The target was a DinB-like domain-containing protein from Bacillaceae, and the sequence used may represent just one domain of it. Its site spanned several helices and adjoining loops, mixing aromatic and proline side chains with charged groups.

Target sequence: MLFHHQEFIRWAHSLNSLPKEEWHRPVEEGKWSIAEIVGHFEPWDEFVVNKRLPFLGTKEPLPHAPYPQMLNDESASKARTSEQSVVIERFILSREQLIESLEGIPPESWEQTLKPGNKEITLIEYLEGLAEHDLHHKREVDRALSKRNAGI

Starting minibinder, 94 residues: SRDFDYFVEYLARFIERSDFSSGERRRLFRALRRFERALRRAERAGDRGSGRRRRRLRREFERLERMLSRFSPGPPPELIEALAQFEYEIERLR

Modelled complex:
Amino acid sequence: MLFHHQEFIRWAHSLNSLPKEEWHRPVEEGKWSIAEIVGHFEPWDEFVVNKRLPFLGTKEPLPHAPYPQMLNDESASKARTSEQSVVIERFILSREQLIESLEGIPPESWEQTLKPGNKEITLIEYLEGLAEHDLHHKREVDRALSKRNAGI
Amino acid sequence: SRDFDYFVEYLARFIERSDFSSGERRRLFRALRRFERALRRAERAGDRGSGRRRRRLRREFERLERMLSRFSPGPPPELIEALAQFEYEIERLR
């Protein structure tokens, strides 16, 4: 798990080399740009770090999540108007905070569950979903960049 | 309500953007439309205490949720949190 996050940070950092035109181009017609994709990871990392991980093993209701559409629209807008290196740096910092939080979890706590709604999910399952979502977007970005280099 | 519109729009975009087959995508959109109709009937009737309309809405939500879980095993936190927020809002309809 930590290996994935370290590799994903390295991948994000490599995006600094993209021309601004490529950075802002949608990965596919009607989809987000690379900027918007990278930008949306930051607030979701912050949510996990601040509103989910500290509540492992508690019996109190978890804090409510923000409306996903609003959070995603806000982060996309911010990414479109921010410098490329700033968007990437903010994400890397948020992911480093996530790694630090994960490293602080006692071994016995990894078996604990979160209950965002009426269904429980183990911490491991929750974080595997996060990692798979990262890889989904990485494939989306890499595919778009590969096509542009081939002139497609 | 406006809150429900946000969540329905989020799910529609998630279904559109995710790596589903065309068949899976069609089934998911059909389930989403059924859920949306049940939701609007519950809102329009104004009988928030009606057990029948609330039970139907919950069944359609659970069907949609099961289908998402099956077609997207290991859902991202974003989807998990969206579904949890929908469930909370549905319970408030009464």

Nothing was measured in the lab: the structures were predicted, and each effect was judged from how the model scored the interface.

In the starting design, the first baseline, binder helix 1 lay along the target from Tyr67 to Asp73. Helix 4 met the same stretch and also reached target Trp44, Arg52, Pro116 and Tyr126.

## Candidate 1: Glu87 and Tyr88

E87K/Y88R was predicted to bind worse and was dropped. Binder Lys87 still rested against target Asn118 but lacked the glutamate's hydrogen bond to its backbone, while Arg88 stayed on target His64. Losing either a hydrogen-bond acceptor or an aromatic ring could have been responsible.

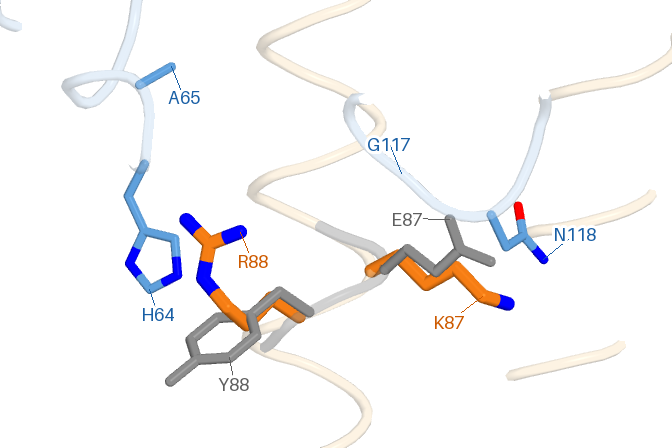
E87K/Y88R near target His64 and Asn118, with old side chains gray, new ones orange and target residues blue. Here and below, any dashes link polar atoms that lie close in one sampled model; the discussion ignores those that don't recur across predictions.

## Candidate 2: Asp19 and Tyr88

D19Y/Y88H was predicted to be harmless but no improvement, so the baseline stood. Binder Tyr19 touched target His136 without the aspartate's hydrogen bond, and His88 kept a ring against target His64. Elsewhere, binder Tyr10 gained contact with target Gln69, and binder Glu89 lost its hydrogen bond to target Tyr67.

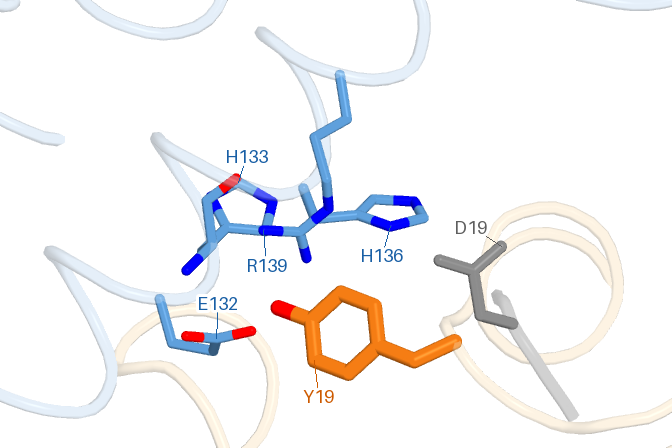
D19Y beside target His136 and Arg139.

## Candidate 3: Tyr10 and Pro77

Y10N/P77L was far inferior by the score and was discarded. Binder Asn10 gave up the tyrosine's packing against target Pro68, and neighbouring helix 1 contacts with target Gln69 and Asp73 disappeared. Binder Leu77 retained target Tyr126 and Leu130, adding Trp44 and a backbone hydrogen bond with Gly129. Those gains apparently could not offset a loosened helix 1 or the loss of proline's rigidity.

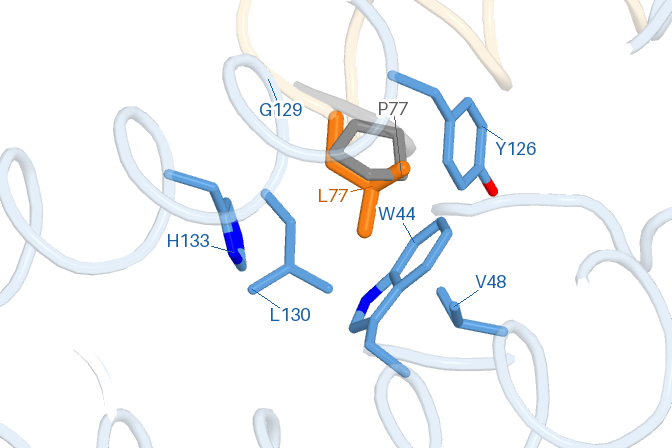
P77L among target Trp44, Tyr126, Gly129 and Leu130.

## Candidate 4: Arg17 and Gln85

R17F/Q85G was expected to reduce affinity and was not kept. Binder position 17 let go of target Trp32, and position 85 of target Tyr67. The binder also shifted, losing a salt bridge to target Asp73 and a hydrogen bond to target His136. Glycine may have weakened helix 4, but the two effects could not be separated.

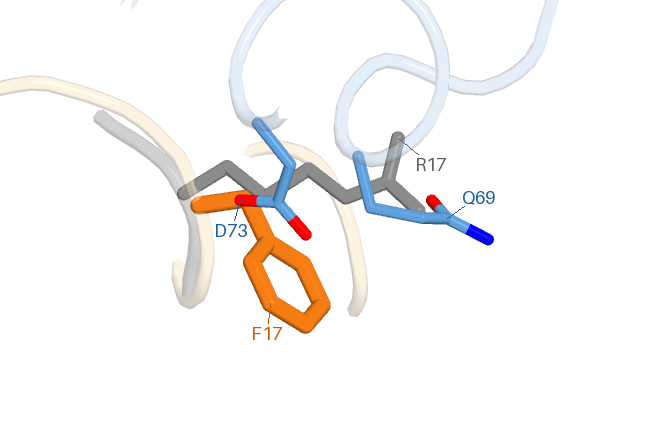
R17F with target Gln69 and Asp73, the old binder overlaid on the new pose.

## Candidate 5: Ala84 and Tyr88

The pair A84S/Y88W was predicted to be harmful, leaving the baseline in place. Both binder positions kept their target partners, Pro116 and His64 respectively, although binder Asp19 lost its hydrogen bond to target His136. A hydroxyl may have suited the nonpolar proline poorly, or the indole may have been too bulky.

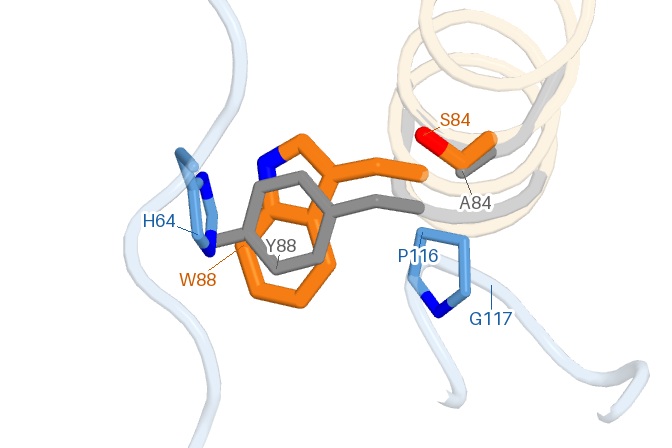
A84S/Y88W against target Pro116 and His64.

## Candidate 6: Tyr6 and Gly74

Y6L/G74K was predicted to bind better and became the baseline. Binder Tyr6 had lain against target Tyr67 and Met70, whereas leucine met Gln69 and Met70. In a binder loop, Gly74 had only grazed target Gly129, while lysine reached target Glu132. Leucine beside methionine and a positive charge near glutamate were both plausible gains, though neither was tested alone.

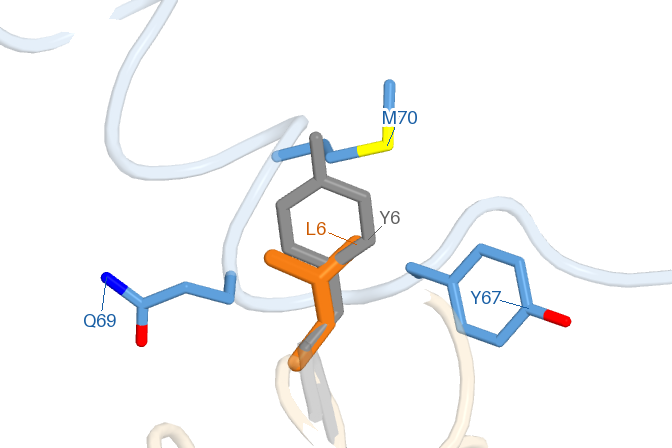
Y6L beside target Tyr67, Gln69 and Met70.

## Candidate 7: Gln85

Q85N left predicted affinity about the same and was not adopted. In the new baseline, binder Gln85 hydrogen-bonded to target His64. The shorter amide bonded instead to the backbone of target Ala65 and Pro66 while staying against Tyr67, apparently an even trade.

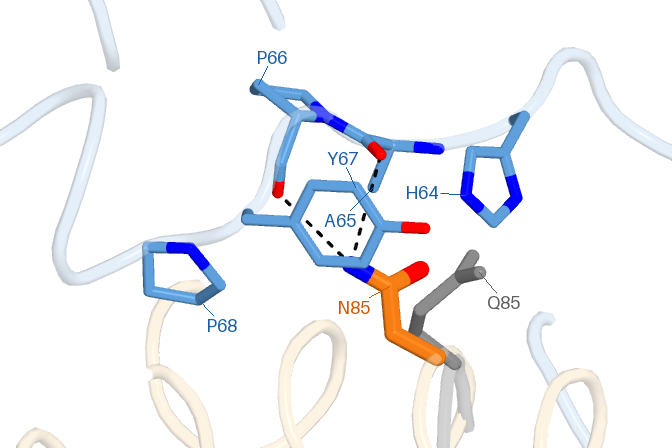
Q85N along the target stretch from His64 to Pro68.

## Candidate 8: Pro76

P76L was expected to reduce affinity sharply and was rejected. Binder Pro76, just ahead of helix 4, had sat against target His133, but leucine merely brushed Gly129. Contacts with target Gln69 and a salt bridge to target Arg139 also went, suggesting that the rigid proline helped seat the wider interface.

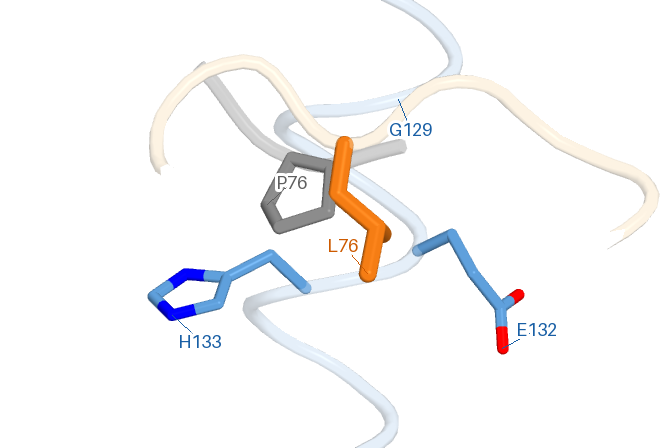
P76L near target Gly129 and His133.

## Candidate 9: Glu16

By the score, E16D was level with the baseline, which stayed. Binder Glu16 in helix 1 had no lasting target partner, and aspartate scarcely reached target Lys31, so shortening the side chain probably had little to disturb.

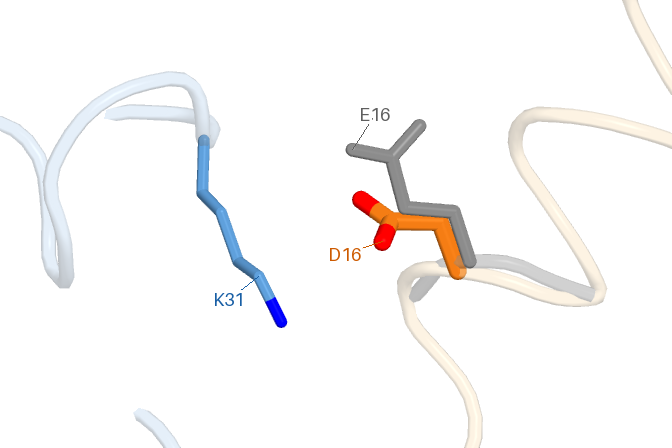
E16D near target Lys31.

## Candidate 10: Tyr10 and Ala82

Y10V/A82D was predicted to bind much worse and was set aside. Binder Val10 lost the tyrosine's hold on target Pro68 and Gln69, and other helix 1 contacts with target Gln69 and Met70 vanished. Binder Asp82 remained on target Pro68 and added a hydrogen bond to Gln69. The missing ring, a charge pressed against proline, or both could have explained the drop.

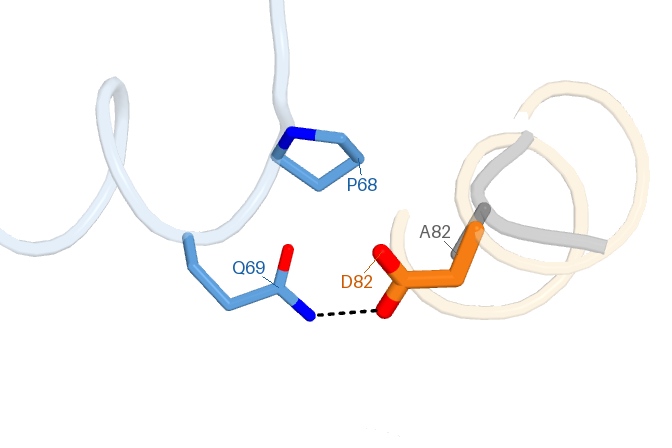
A82D beside target Pro68 and Gln69.

## Candidate 11: Glu78

E78P was inferior by the score and went no further. Binder Glu78 had hydrogen-bonded to target His40 and Trp44. Proline preserved the packing against Trp44 but had no side-chain acceptor for those bonds, a likely cost. Binder Arg13 also parted from target Gln69 and Asp73.

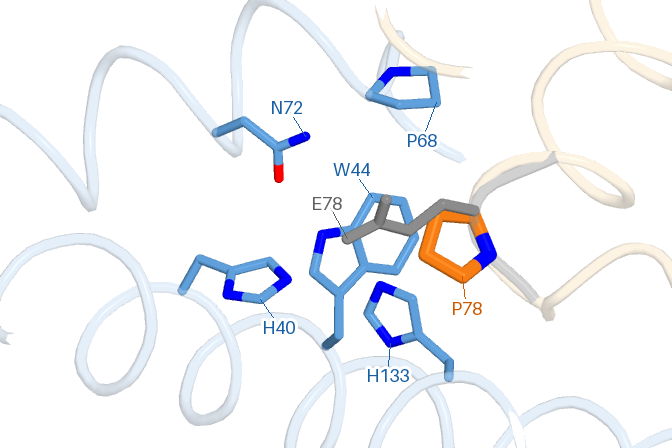
E78P among target His40, Trp44, Asn72 and His133.

## Candidate 12: Ile80

The mutation I80W was predicted to be harmful and was dropped. Binder Ile80 had fitted against target Pro116 and Tyr126. Tryptophan kept Tyr126 but exchanged Pro116 for target Lys119 and Ile121, as though it were too large for the original space.

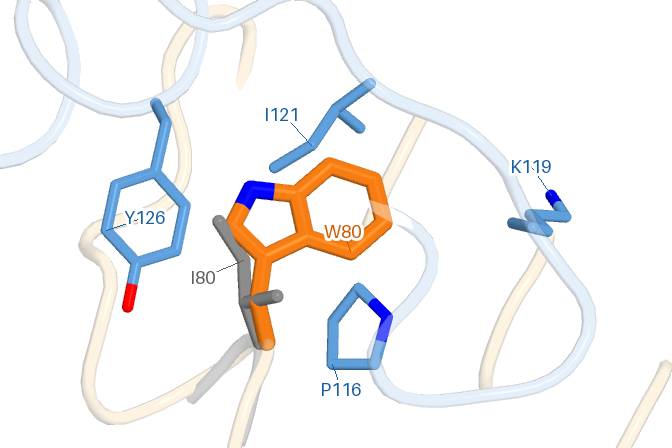
I80W among target Pro116, Lys119, Ile121 and Tyr126.

## Candidate 13: Tyr10 and Gln85

Y10Q/Q85S was expected to reduce affinity greatly, so the baseline held. Binder Gln10 no longer engaged target Pro68 or Gln69, and the short Ser85 lost both the hydrogen bond to target His64 and the packing against Tyr67. Binder Asp3 and Leu6 came away from target Tyr67 and Met70 respectively. Both helices thus seemed to lose purchase on the same stretch.

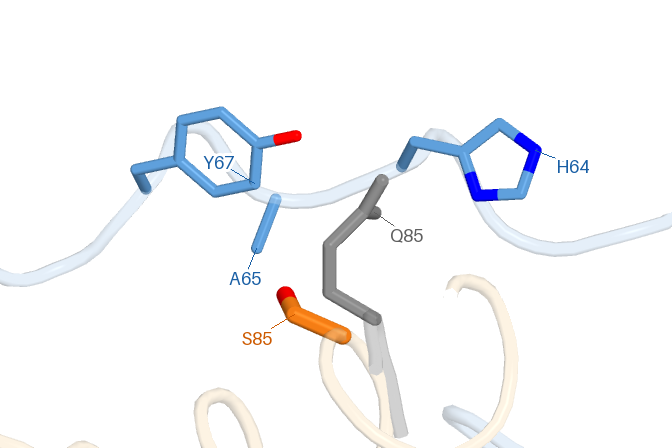
Q85S near target His64, Ala65 and Tyr67.

## Candidate 14: Arg13 and Met67

R13T/M67L was predicted to bind about equally well and was not carried forward. Binder Thr13 hardly reached target Gln69 and could not replace arginine's salt bridge to target Asp73, which therefore looked dispensable. Binder position 67, in helix 3, made no stable target contact with either side chain.

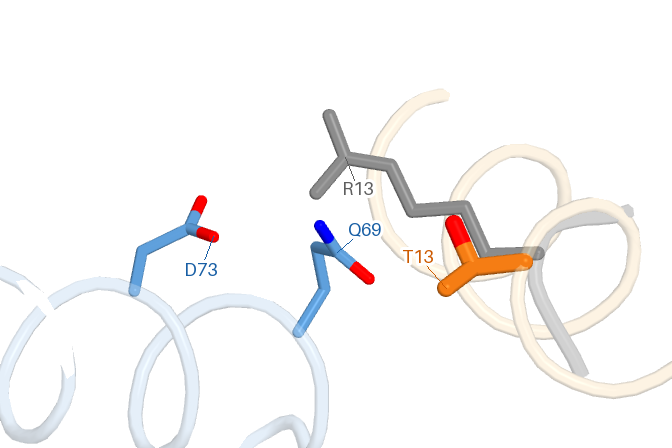
R13T opposite target Gln69 and Asp73.

## Candidate 15: Arg17 and Ala84

R17A/A84G was predicted to be very harmful and was discarded. Binder position 17 lost its backbone hydrogen bond to target His136, and Gly84 only skimmed target Pro116, where alanine had packed. Contacts with target Gln69 faded too. Removing the methyl group may have cost both packing and helix stability, though R17A could have contributed.

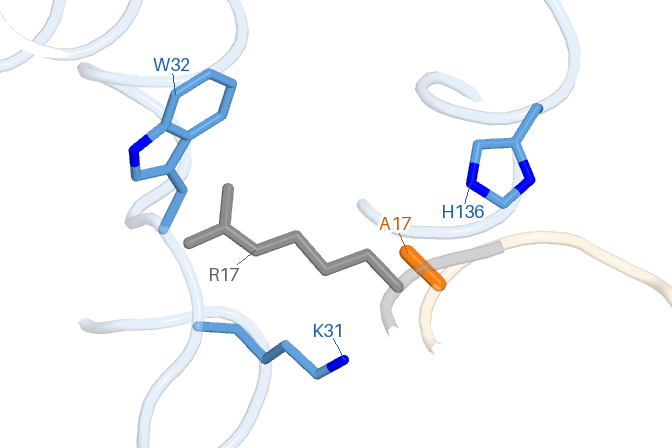
R17A near target Lys31, Trp32 and His136.

## Candidate 16: Glu81

E81Q was far inferior by the score and was rejected. Binder Glu81 had nestled among target Trp44, Phe47 and Ala65, forming a salt bridge with Arg52 and a hydrogen bond to Tyr126. With glutamine, the binder could not be placed reliably. Since the two side chains are similar in size, the lost charge was the likeliest cause.

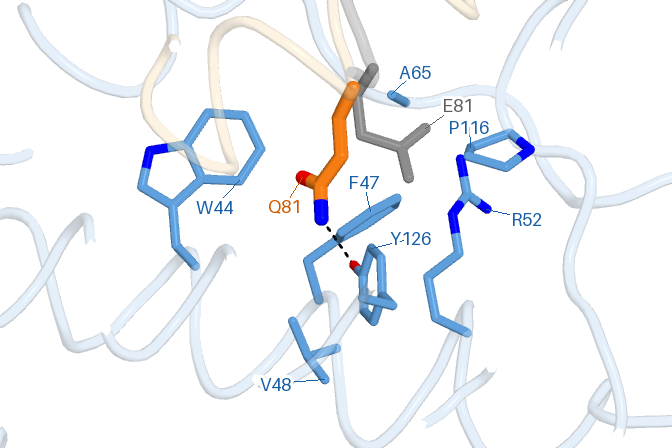
E81Q with target Trp44, Phe47, Arg52 and Tyr126.

## Candidate 17: Tyr88

Y88F was predicted to be harmless, with no gain to change the baseline. Binder Phe88 lay against target His64 as tyrosine had, suggesting that the hydroxyl added little. Farther away, binder Arg17 lost its backbone hydrogen bond to target His136.

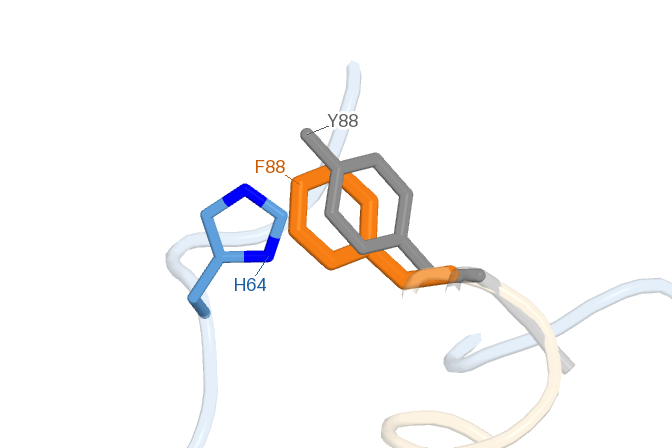
Y88F against target His64.

## Candidate 18: Arg17

R17D was expected to enhance affinity and was kept. Binder Asp17 preserved the backbone hydrogen bond to target His136, while binder Glu78 lost a hydrogen bond to target Trp44, so the contacts did not explain the gain. A negative charge may have been more comfortable near target Lys31, although no salt bridge appeared.

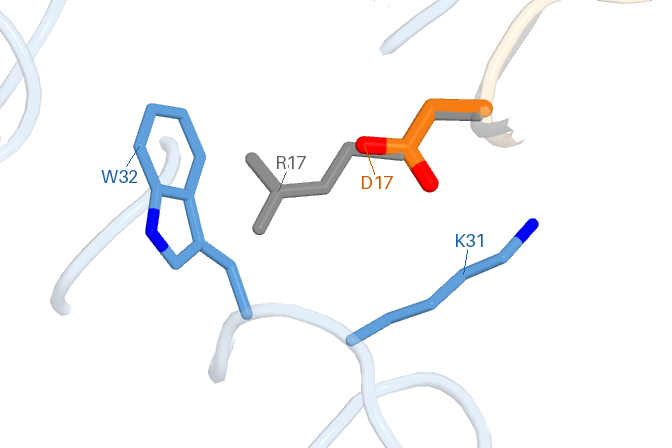
R17D near target Lys31 and Trp32.

## The final design

The best design carried Y6L/R17D/G74K. It was predicted to bind far better than the start, with a confidently modelled interface.

Final sequence: SRDFDLFVEYLARFIEDSDFSSGERRRLFRALRRFERALRRAERAGDRGSGRRRRRLRREFERLERMLSRFSPKPPPELIEALAQFEYEIERLR

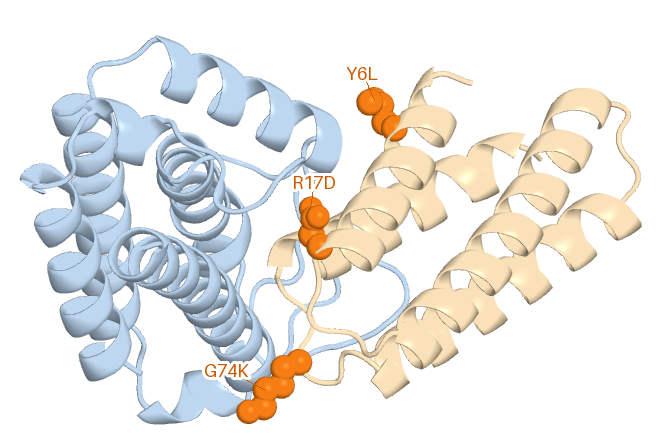
The final complex, with the target pale blue, the binder pale orange and the Y6L/R17D/G74K side chains as orange spheres.

## What this target wanted

The predictions favored a core built on binder helix 4 and the loop entering it. Single mutations argued most strongly for Glu81, a carboxylate paired with target Arg52, and for Pro76 against target His133. They also supported a hydrogen-bonding Glu78 near target His40 and a moderately sized hydrophobic Ile80 against target Pro116 and Tyr126. In helix 1, aspartate was preferred to arginine at binder position 17.

Paired mutations gave less certain guidance. Every candidate replacing binder Tyr10 scored far worse, pointing to an aromatic ring over target Pro68, and both replacing binder Ala84 fell, pointing to a small nonpolar group at target Pro116. Binder Leu6 and Lys74 were favored together.

The models tolerated either amide at binder position 85, tyrosine or phenylalanine at 88, and the changes tried at 13, 16, 19 and 67. They argued against neutralizing binder Glu81, putting leucine at 76 or proline at 78, enlarging Ile80 to tryptophan and, more tentatively, introducing glycine into helix 4.